Nanobody mutations against pyridoxamine 5'-phosphate oxidase

The target is pyridoxamine 5'-phosphate oxidase from Amycolatopsis, possibly a single domain of it.

Target sequence: MVDDVGFGLLLDRQQCLALLRTASLGRVIYTHRAMPAVRPVRFTVVDDAVVFAVPPGSPLYAGARDAVVAFEADEFAADLGAGWYVSLLGRATESAAVDLGELPCPCPPPAGASHRFLRVPAETISGHRIACHAE

The binder is a 120-residue nanobody, with the starting sequence: QVQLQESGGGLVQAGGSLRLSCAASGSGLNIIKMGWYRQAPGKQRELVAHSTLEIFTKYADSVKGRFTISRDNAKNTVYLQMNSLKPEDTAVYYCNAKVEKGRDPAKEYWGQGTQVTVSS

Co-folded model of the target and the binder:
């Protein structure tokens, strides 16, 4: 079971950060009422950190701001035989707004609300490339 | 400003081959993802193939085994070798690149498109 970690190739820090720059959707793992919670977020990478928007007053904002959180992003081929995933840990702090681009999302943001932004520097980062049946 | 220049499209009979090229020009480019989309008349634009940092290559199921993407990073150029072409592959093929410039978040750029027509 420990050797299952090795069926993909380890990525170094710079490869992990470069892969994060290619993606726009990830998951933040944070604490809500002393329990782990997970939220998908749109994000971008600025200065070796992920930056994502959160609704003000949300459990994500309250639970992640000024706390250590985890973040994960990935991309896989349809047959799951090729892909990559990257995870990181860092202390989330409030950040200046960034342009995340347009979403084809069917769920509009709350009326009149402006989003806040959180920044998570890649204090600890790791990732793997999966190439079991790469084509 | 980043510009993508496509070439290699044309008319070919079914079972034939074509090779598309797309060169990115501009100064100070860090190209992190390059690839191809296609759009047939009356259809939505769909992914054909992407090459991400020479680490990961993704193909649409409909072209897997017949099309091969490759990159020449020294020339900022991506290629699409298309073999065993079918009439269903008829579409405008668009080059797409995700490019970083300095410290700004990466931006997506598109080529003008090149027509590929496969006759039966």
């Amino acid at each position: 079971m420990v050797d299952d970690v090795g069926f993909g190739l380890l990525l170094d820090r710079q490869q992990c950060l470069a892969l994060l720059r290619t993606a726009s959707l990830g998951r933040v793992i944070y604490t809500h009422r002393a329990m782990p919670a997970v939220r998908p977020v749109r994000f971008t990478v600025v200065d070796d950190a992920v930056v994502f928007a959160v609704p003000p007053g949300s459990p994500l904002y309250a639970g992640a701001r000024d706390a250590v959180v985890a973040f994960e992003a990935d991309e896989f081929a349809a047959d799951l035989g090729a892909g990559w995933y990257v995870s990181l840990l860092g202390r989330a702090t409030e950040s200046a707004a960034v342009d995340l681009g347009e979403l084809p999302c069917p769920c509009p943001p709350p009326a009149g609300a402006s989003h806040r932004f959180l920044r998570v520097p890649a204090e600890t980062i790791s990732g793997h490339r999966i190439a079991c049946h790469a084509e | 400003q980043v510009q993508l220049q496509e070439s290699g499209g044309g008319l070919v009979q079914a079972g034939g081959s074509l090779r598309l090229s797309c060169a990115a020009s501009g100064s100070g480019l860090n190209i992190i993802k390059m690839g191809w989309y296609r759009q047939a008349p009356g259809k939505q634009r769909e992914l054909v193939a992407h090459s991400t940092l020479e680490i990961f290559t993704k193909y649409a199921d409909s072209v897997k085994g017949r099309f091969t993407i490759s990159r020449d990073n020294a020339k900022n150029t991506v290629y699409l070798q298309m073999n065993s072409l079918k009439p269903e592959d008829t579409a405008v093929y668009y080059c797409n690149a995700k490019v970083e410039k300095g410290r700004d978040p990466a931006k997506e750029y598109w080529g003008q498109g090149t027509q590929v027509t496969v006759s039966s």

The target's site includes a helical stretch from Gln15 to Thr22, strand residues such as Glu75, Trp84 and Arg129, and nearby loops. Numbering runs sequentially along each chain, without an antibody scheme. All structures and effects on binding described here come from computation rather than experiment. Each variant is built from, and compared with, the best design so far, called the reference.

The starting nanobody has no reliable modelled pose, so its CDR2 residue Phe56 has no known partners. What does Phe56Gln do?

Result: The mutation is predicted to weaken binding and is dropped. The pose remains uncertain, so contacts cannot explain the loss.

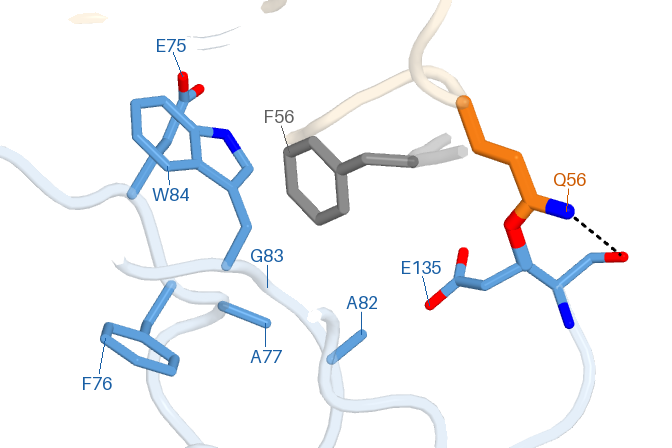
Phe56Gln near target Glu75, Phe76 and Trp84, with the old side chain gray, the new one orange and target residues blue. Each close-up shows one of several predicted models, with close polar atoms joined by dashes; the description keeps to bonds found in a majority of the models.

Ile32, in the binder's CDR1, likewise has no contacts that can be assigned. How does Ile32Leu fare?

Result: The modelled interaction gets stronger, and this variant becomes the reference. A defined pose appears, with Leu32 against Arg21 and Thr22 of the target helix. Leucine branches farther from the backbone than isoleucine, which may suit this surface better.

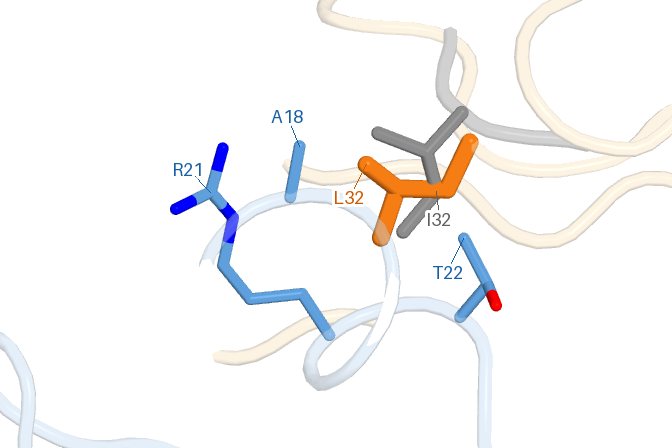
Ile32Leu with target Ala18, Arg21 and Thr22.

The binder's Lys33, also in CDR1, rests on target Thr22 and forms a salt bridge with Glu75. What follows from Lys33Arg?

Result: Predicted binding is about the same, and the reference stays. Arg33 keeps the salt bridge and hydrogen-bonds to the Thr22 backbone. Target Glu75 gains a salt bridge from binder Lys58 but loses a hydrogen bond from Thr52, so the changes may cancel.

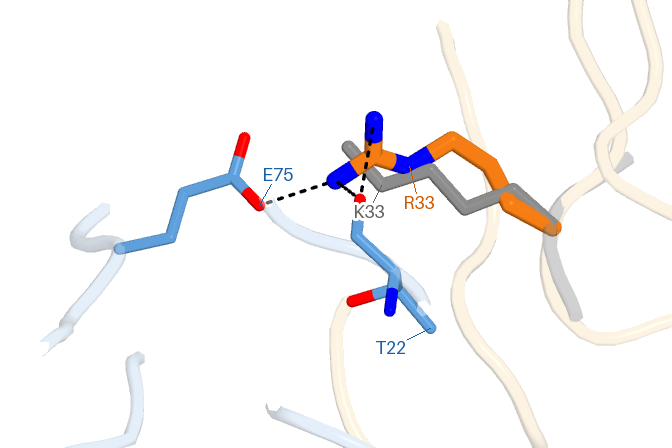
Lys33Arg with target Thr22 and Glu75.

In the binder's CDR3, Glu100 packs and forms a salt bridge with target Arg21, while Lys101 has no lasting contact. What if Glu100Leu and Lys101Ile are combined with Lys33Arg, at the lysine touching Thr22 and Glu75?

Result: This variant is expected to be a much stronger binder, and all three mutations are carried forward. Leu100 lies against Arg21, and Ile101 makes no regular contact. Arg33 packs on Thr22 and bonds to its backbone, while Lys58 takes over the salt bridge to Glu75. Binder Thr52 loses its bond to Glu75, and Leu53 and Lys98 lose their packing on Thr22. Since Lys33Arg alone changes little, the gain probably involves CDR3, perhaps through leucine covering the hydrocarbon part of Arg21, but no single mutation can be credited.

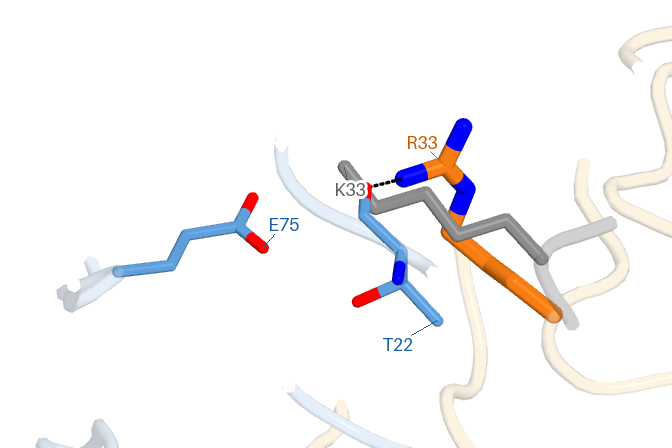
Lys33Arg, one of this variant's mutations, with target Thr22 and Glu75.

In CDR2, His50 hydrogen-bonds to target Glu75 and Thr52 touches Thr22. Phe56 sits in a target patch formed by Glu75, Phe76, Ala82, Gly83 and Trp84. What is the joint effect of His50Arg, Thr52Leu and Phe56Trp?

Result: The set is predicted to destabilize the complex and is not kept. Arg50 forms a salt bridge with Glu75, Leu52 adds contact with Leu19, and Trp56 adds Ala77. However, binder Lys58 and Lys64 lose their salt bridges to Glu75 and Asp79, respectively. The larger side chains may gain local contacts at their neighbors' expense.

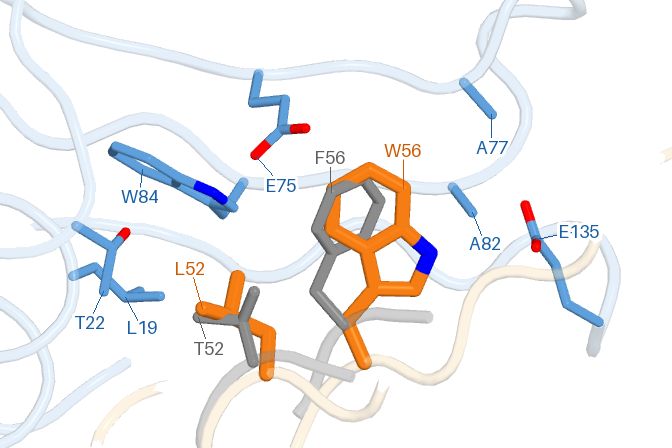
Phe56Trp and Thr52Leu with target Leu19, Thr22, Glu75 and Trp84.

Binder Arg33 holds target Thr22, Phe56 occupies the Trp84 patch, and Glu108 in CDR3 has no persistent partner. How do Arg33Lys, Phe56Tyr and Glu108Asp perform together?

Result: The modelled interaction gets much weaker, so the reference stands. Lys33 only grazes Thr22, without the backbone bond, although Lys98 now packs there. Tyr56 hydrogen-bonds to the Ala77 backbone but leaves Phe76, and Asp108 has no partner. The changes at 33 or 56 could be responsible, but their effects are not separated.

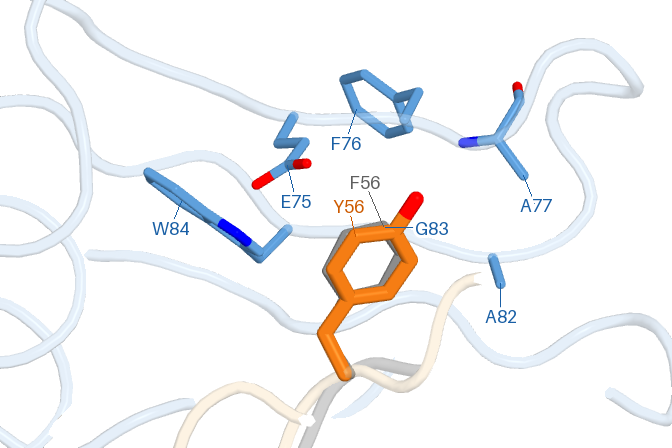
Phe56Tyr with target Glu75, Phe76, Ala77 and Trp84.

Ile55 in CDR2 lies against target Arg129 and makes a backbone hydrogen bond to it. In CDR3, Lys98 brushes Arg21 and Thr22, and Pro105 brushes Thr44, Val45 and Val46. What happens with Ile55Gln, Lys98Tyr and Pro105Tyr?

Result: These mutations are predicted to weaken binding greatly and are discarded. No dependable pose remains to show why. Lost nonpolar packing, added bulk and removal of a loop-stiffening proline are all possible causes.

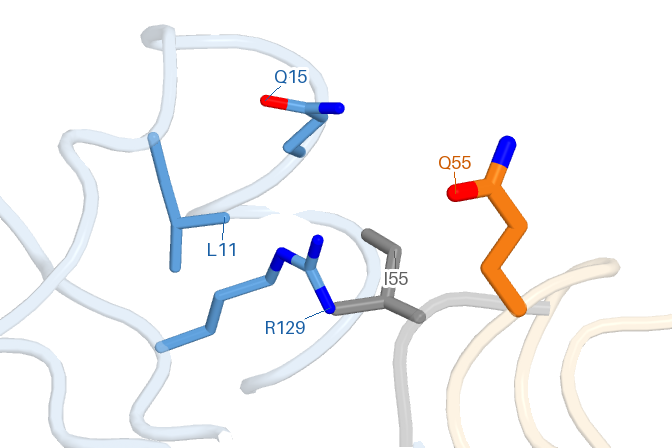
Ile55Gln, laid onto the earlier design's pose, with target Leu11, Gln15 and Arg129.

The binder's small Thr52 sits against target Thr22. What does Thr52Tyr do?

Result: A much weaker binder is expected, and Thr52 stays. Tyr52 touches Thr22 and Glu75, but binder Leu32 comes off Thr22 and His50 loses its bond to Glu75. The ring probably needs more room than this position offers.

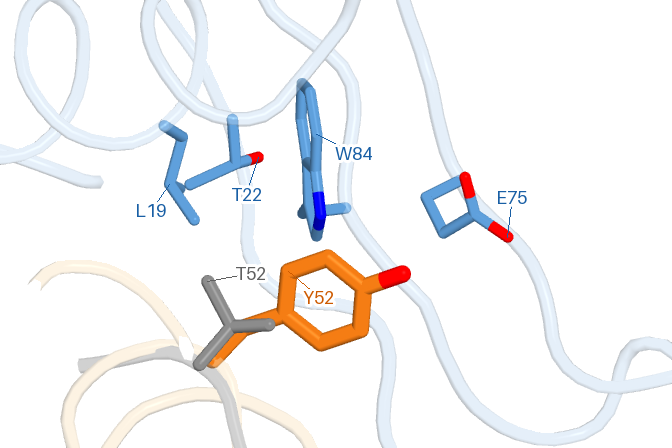
Thr52Tyr with target Leu19, Thr22, Glu75 and Trp84.

Binder Phe56 spans the target patch from Glu75 and Phe76 to Trp84. How does Phe56Ile compare?

Result: The mutation is predicted to destabilize the complex severely and is set aside. Ile56 retains Glu75, Phe76 and Gly83 but misses Ala82 and Trp84. Being hydrophobic is apparently not enough, and the reach and flat shape of phenylalanine probably matter.

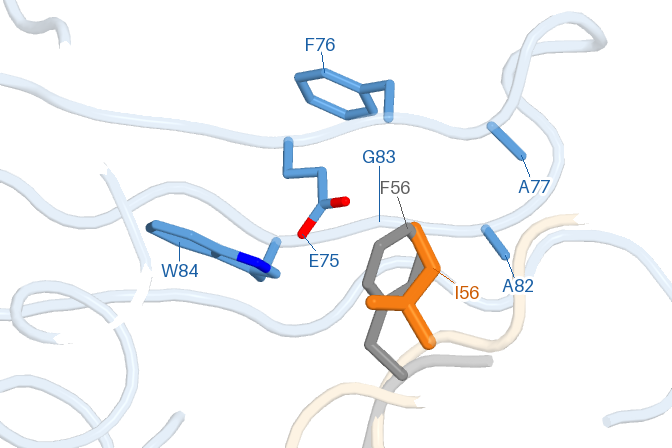
Phe56Ile with target Glu75, Phe76, Ala82, Gly83 and Trp84.

Binder Leu32 touches target Arg21 and Thr22, Leu100 touches Arg21, and Phe56 covers the Trp84 patch. What comes of Leu32Tyr, Phe56Trp and Leu100Pro?

Result: The modelled interaction gets far weaker, and none is retained. The pose becomes uncertain, so contacts offer no explanation. Larger rings may crowd the interface, or proline may distort CDR3.

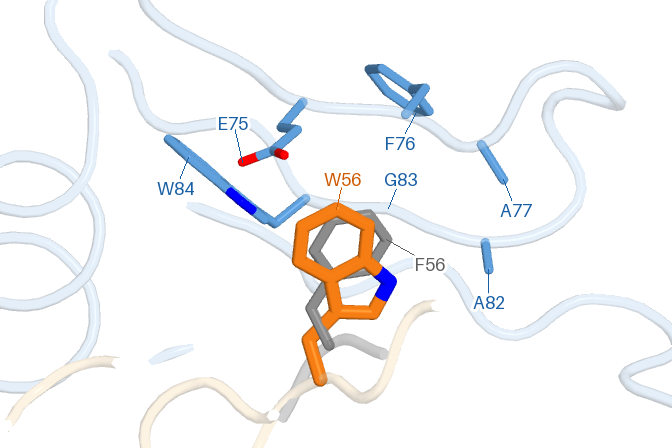
Phe56Trp with target Glu75, Phe76, Ala82 and Trp84.

The binder's Arg33, Ile55 and Phe56 engage target Thr22, Arg129 and the Trp84 patch, respectively. What is the effect of Arg33Lys, Ile55Val and Phe56Leu?

Result: The combination is predicted to weaken binding sharply, leaving the reference unchanged. Lys33 touches Thr22 and pairs with Glu75 but lacks the backbone bond. Val55 leaves Arg129 for Leu19 and Trp84, while Leu56 keeps the patch and adds Ala77. Binder Leu32 loses Thr22, which Leu53 and Lys98 now touch, and Thr52 bonds to Glu75. These new contacts apparently fail to replace the old ones, though no one mutation can be blamed.

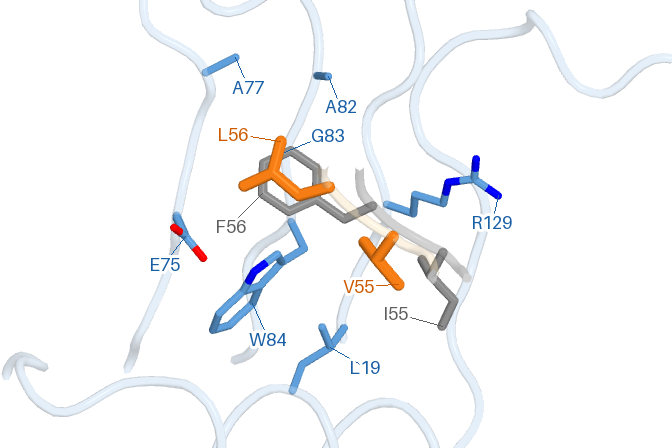
Phe56Leu and Ile55Val with target Leu19, Glu75, Trp84 and Arg129.

Arg103 in the binder's CDR3 forms a salt bridge with target Asp47. What does Arg103Tyr change?

Result: Predicted binding hardly moves, and the reference is kept. Tyr103 finds no steady partner, suggesting that the salt bridge contributes little, as is common for charge pairs exposed to water.

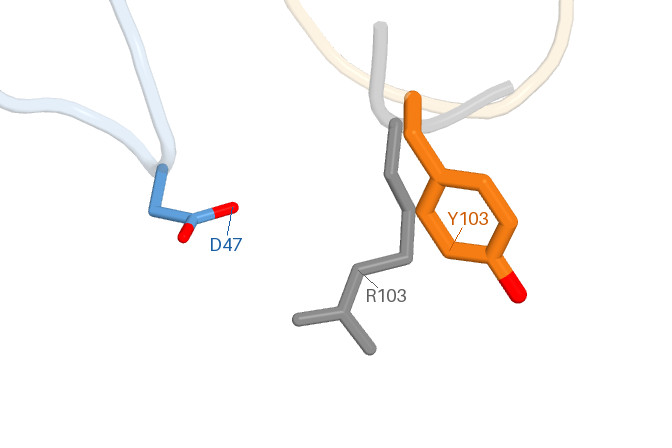
Arg103Tyr with target Asp47.

Binder Leu32 rests on target Thr22 and the positively charged Arg21. How does Leu32Asp fare?

Result: The complex is predicted to be destabilized, so Leu32 remains. Asp32 forms a salt bridge with Arg21 and touches Ala18, but leaves Thr22. Binder Leu53 and Ala106 gain contact with Gln15 and Arg21, respectively, while His50 loses its bond to Glu75 and Thr52 comes off Thr22. The charge pair seems not to repay the lost packing and hydrogen bond.

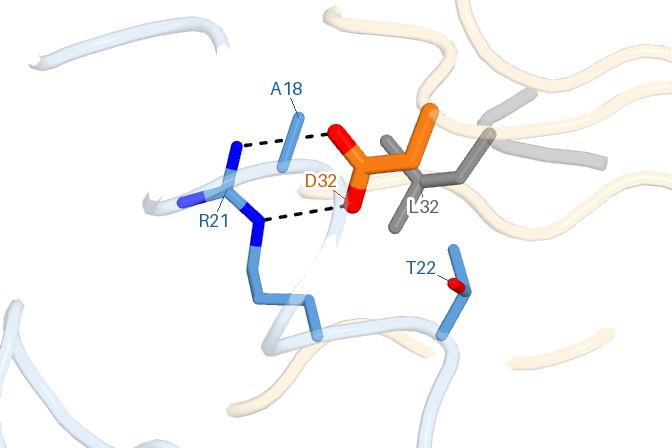
Leu32Asp with target Ala18, Arg21 and Thr22.

Binder Thr52 still packs against Thr22 of the target helix. What follows from Thr52Ile?

Result: The mutation is predicted to strengthen binding, and the variant becomes the reference. Ile52 touches both Thr22 and Leu19, while binder Leu53 gives up Leu19. Isoleucine keeps threonine's branched shape and probably adds nonpolar surface without the crowding of tyrosine. Leucine reaches the same target residues, but its effect is obscured by accompanying mutations.

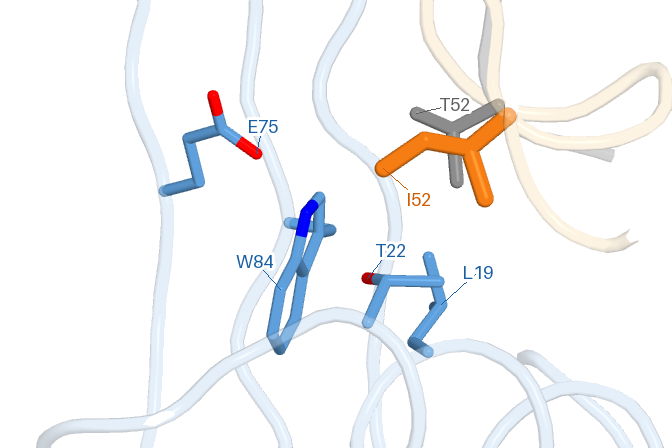
Thr52Ile with target Leu19, Thr22, Glu75 and Trp84.

In this reference, binder Leu32 again lies on target Arg21 and Thr22. What does Leu32Phe do?

Result: This variant is expected to be a weaker binder and is not adopted. Like aspartate, Phe32 touches Ala18 and Arg21 but not Thr22, suggesting that leucine's shape matters for lying across Arg21 and Thr22.

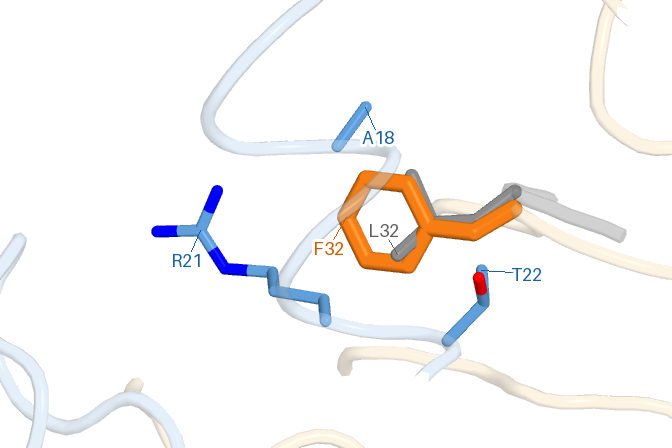
Leu32Phe with target Ala18, Arg21 and Thr22.

The best design overall carries Ile32Leu, Lys33Arg, Thr52Ile, Glu100Leu and Lys101Ile. It has a confidently modelled interface and is expected to be a much stronger binder than the starting nanobody.

Final sequence: QVQLQESGGGLVQAGGSLRLSCAASGSGLNILRMGWYRQAPGKQRELVAHSILEIFTKYADSVKGRFTISRDNAKNTVYLQMNSLKPEDTAVYYCNAKVLIGRDPAKEYWGQGTQVTVSS

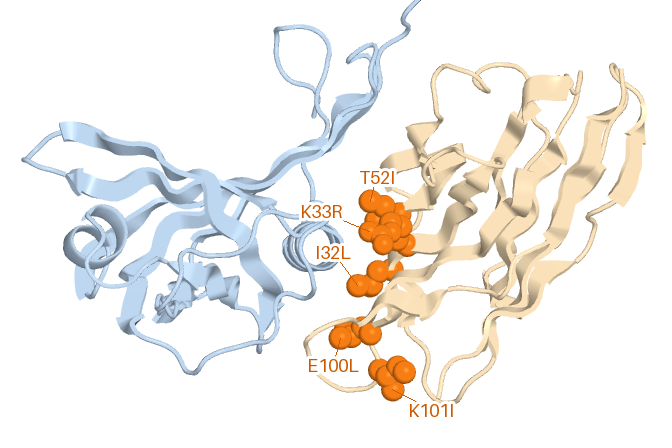
The final complex, with the target pale blue, the binder pale orange and side chains that differ from the start as orange spheres.

On the target helix, the predictions favor medium-sized nonpolar side chains: binder Leu32 across Arg21 and Thr22, and Ile52 across Leu19 and Thr22. Leu100 on Arg21 and Arg33 at the Thr22 backbone belong to the best design, though their benefit appears only in combination with Ile101. Phenylalanine is the favored residue at binder position 56, covering the Trp84 patch, with Ile55 beside it against Gln15, Leu19 and Arg129.

Polar contacts complete the modelled interface. Binder His50 and Lys58 engage target Glu75, and the framework residue Lys64 pairs with Asp79. Binder Asp104 pairs with Arg21, packs on Val45 and Val46, and bonds to the backbones of Asp47 and Asp48 despite their like charge. Of these binder positions, only 50 is mutated in any variant, and never alone, while the charge at 103 appears dispensable.

The predictions argue against aromatic rings at 32 and 52, isoleucine or glutamine at 56, and trading the packing of Leu32 for a salt bridge. They favor added contacts that leave the neighboring ones around target Thr22 and Glu75 intact.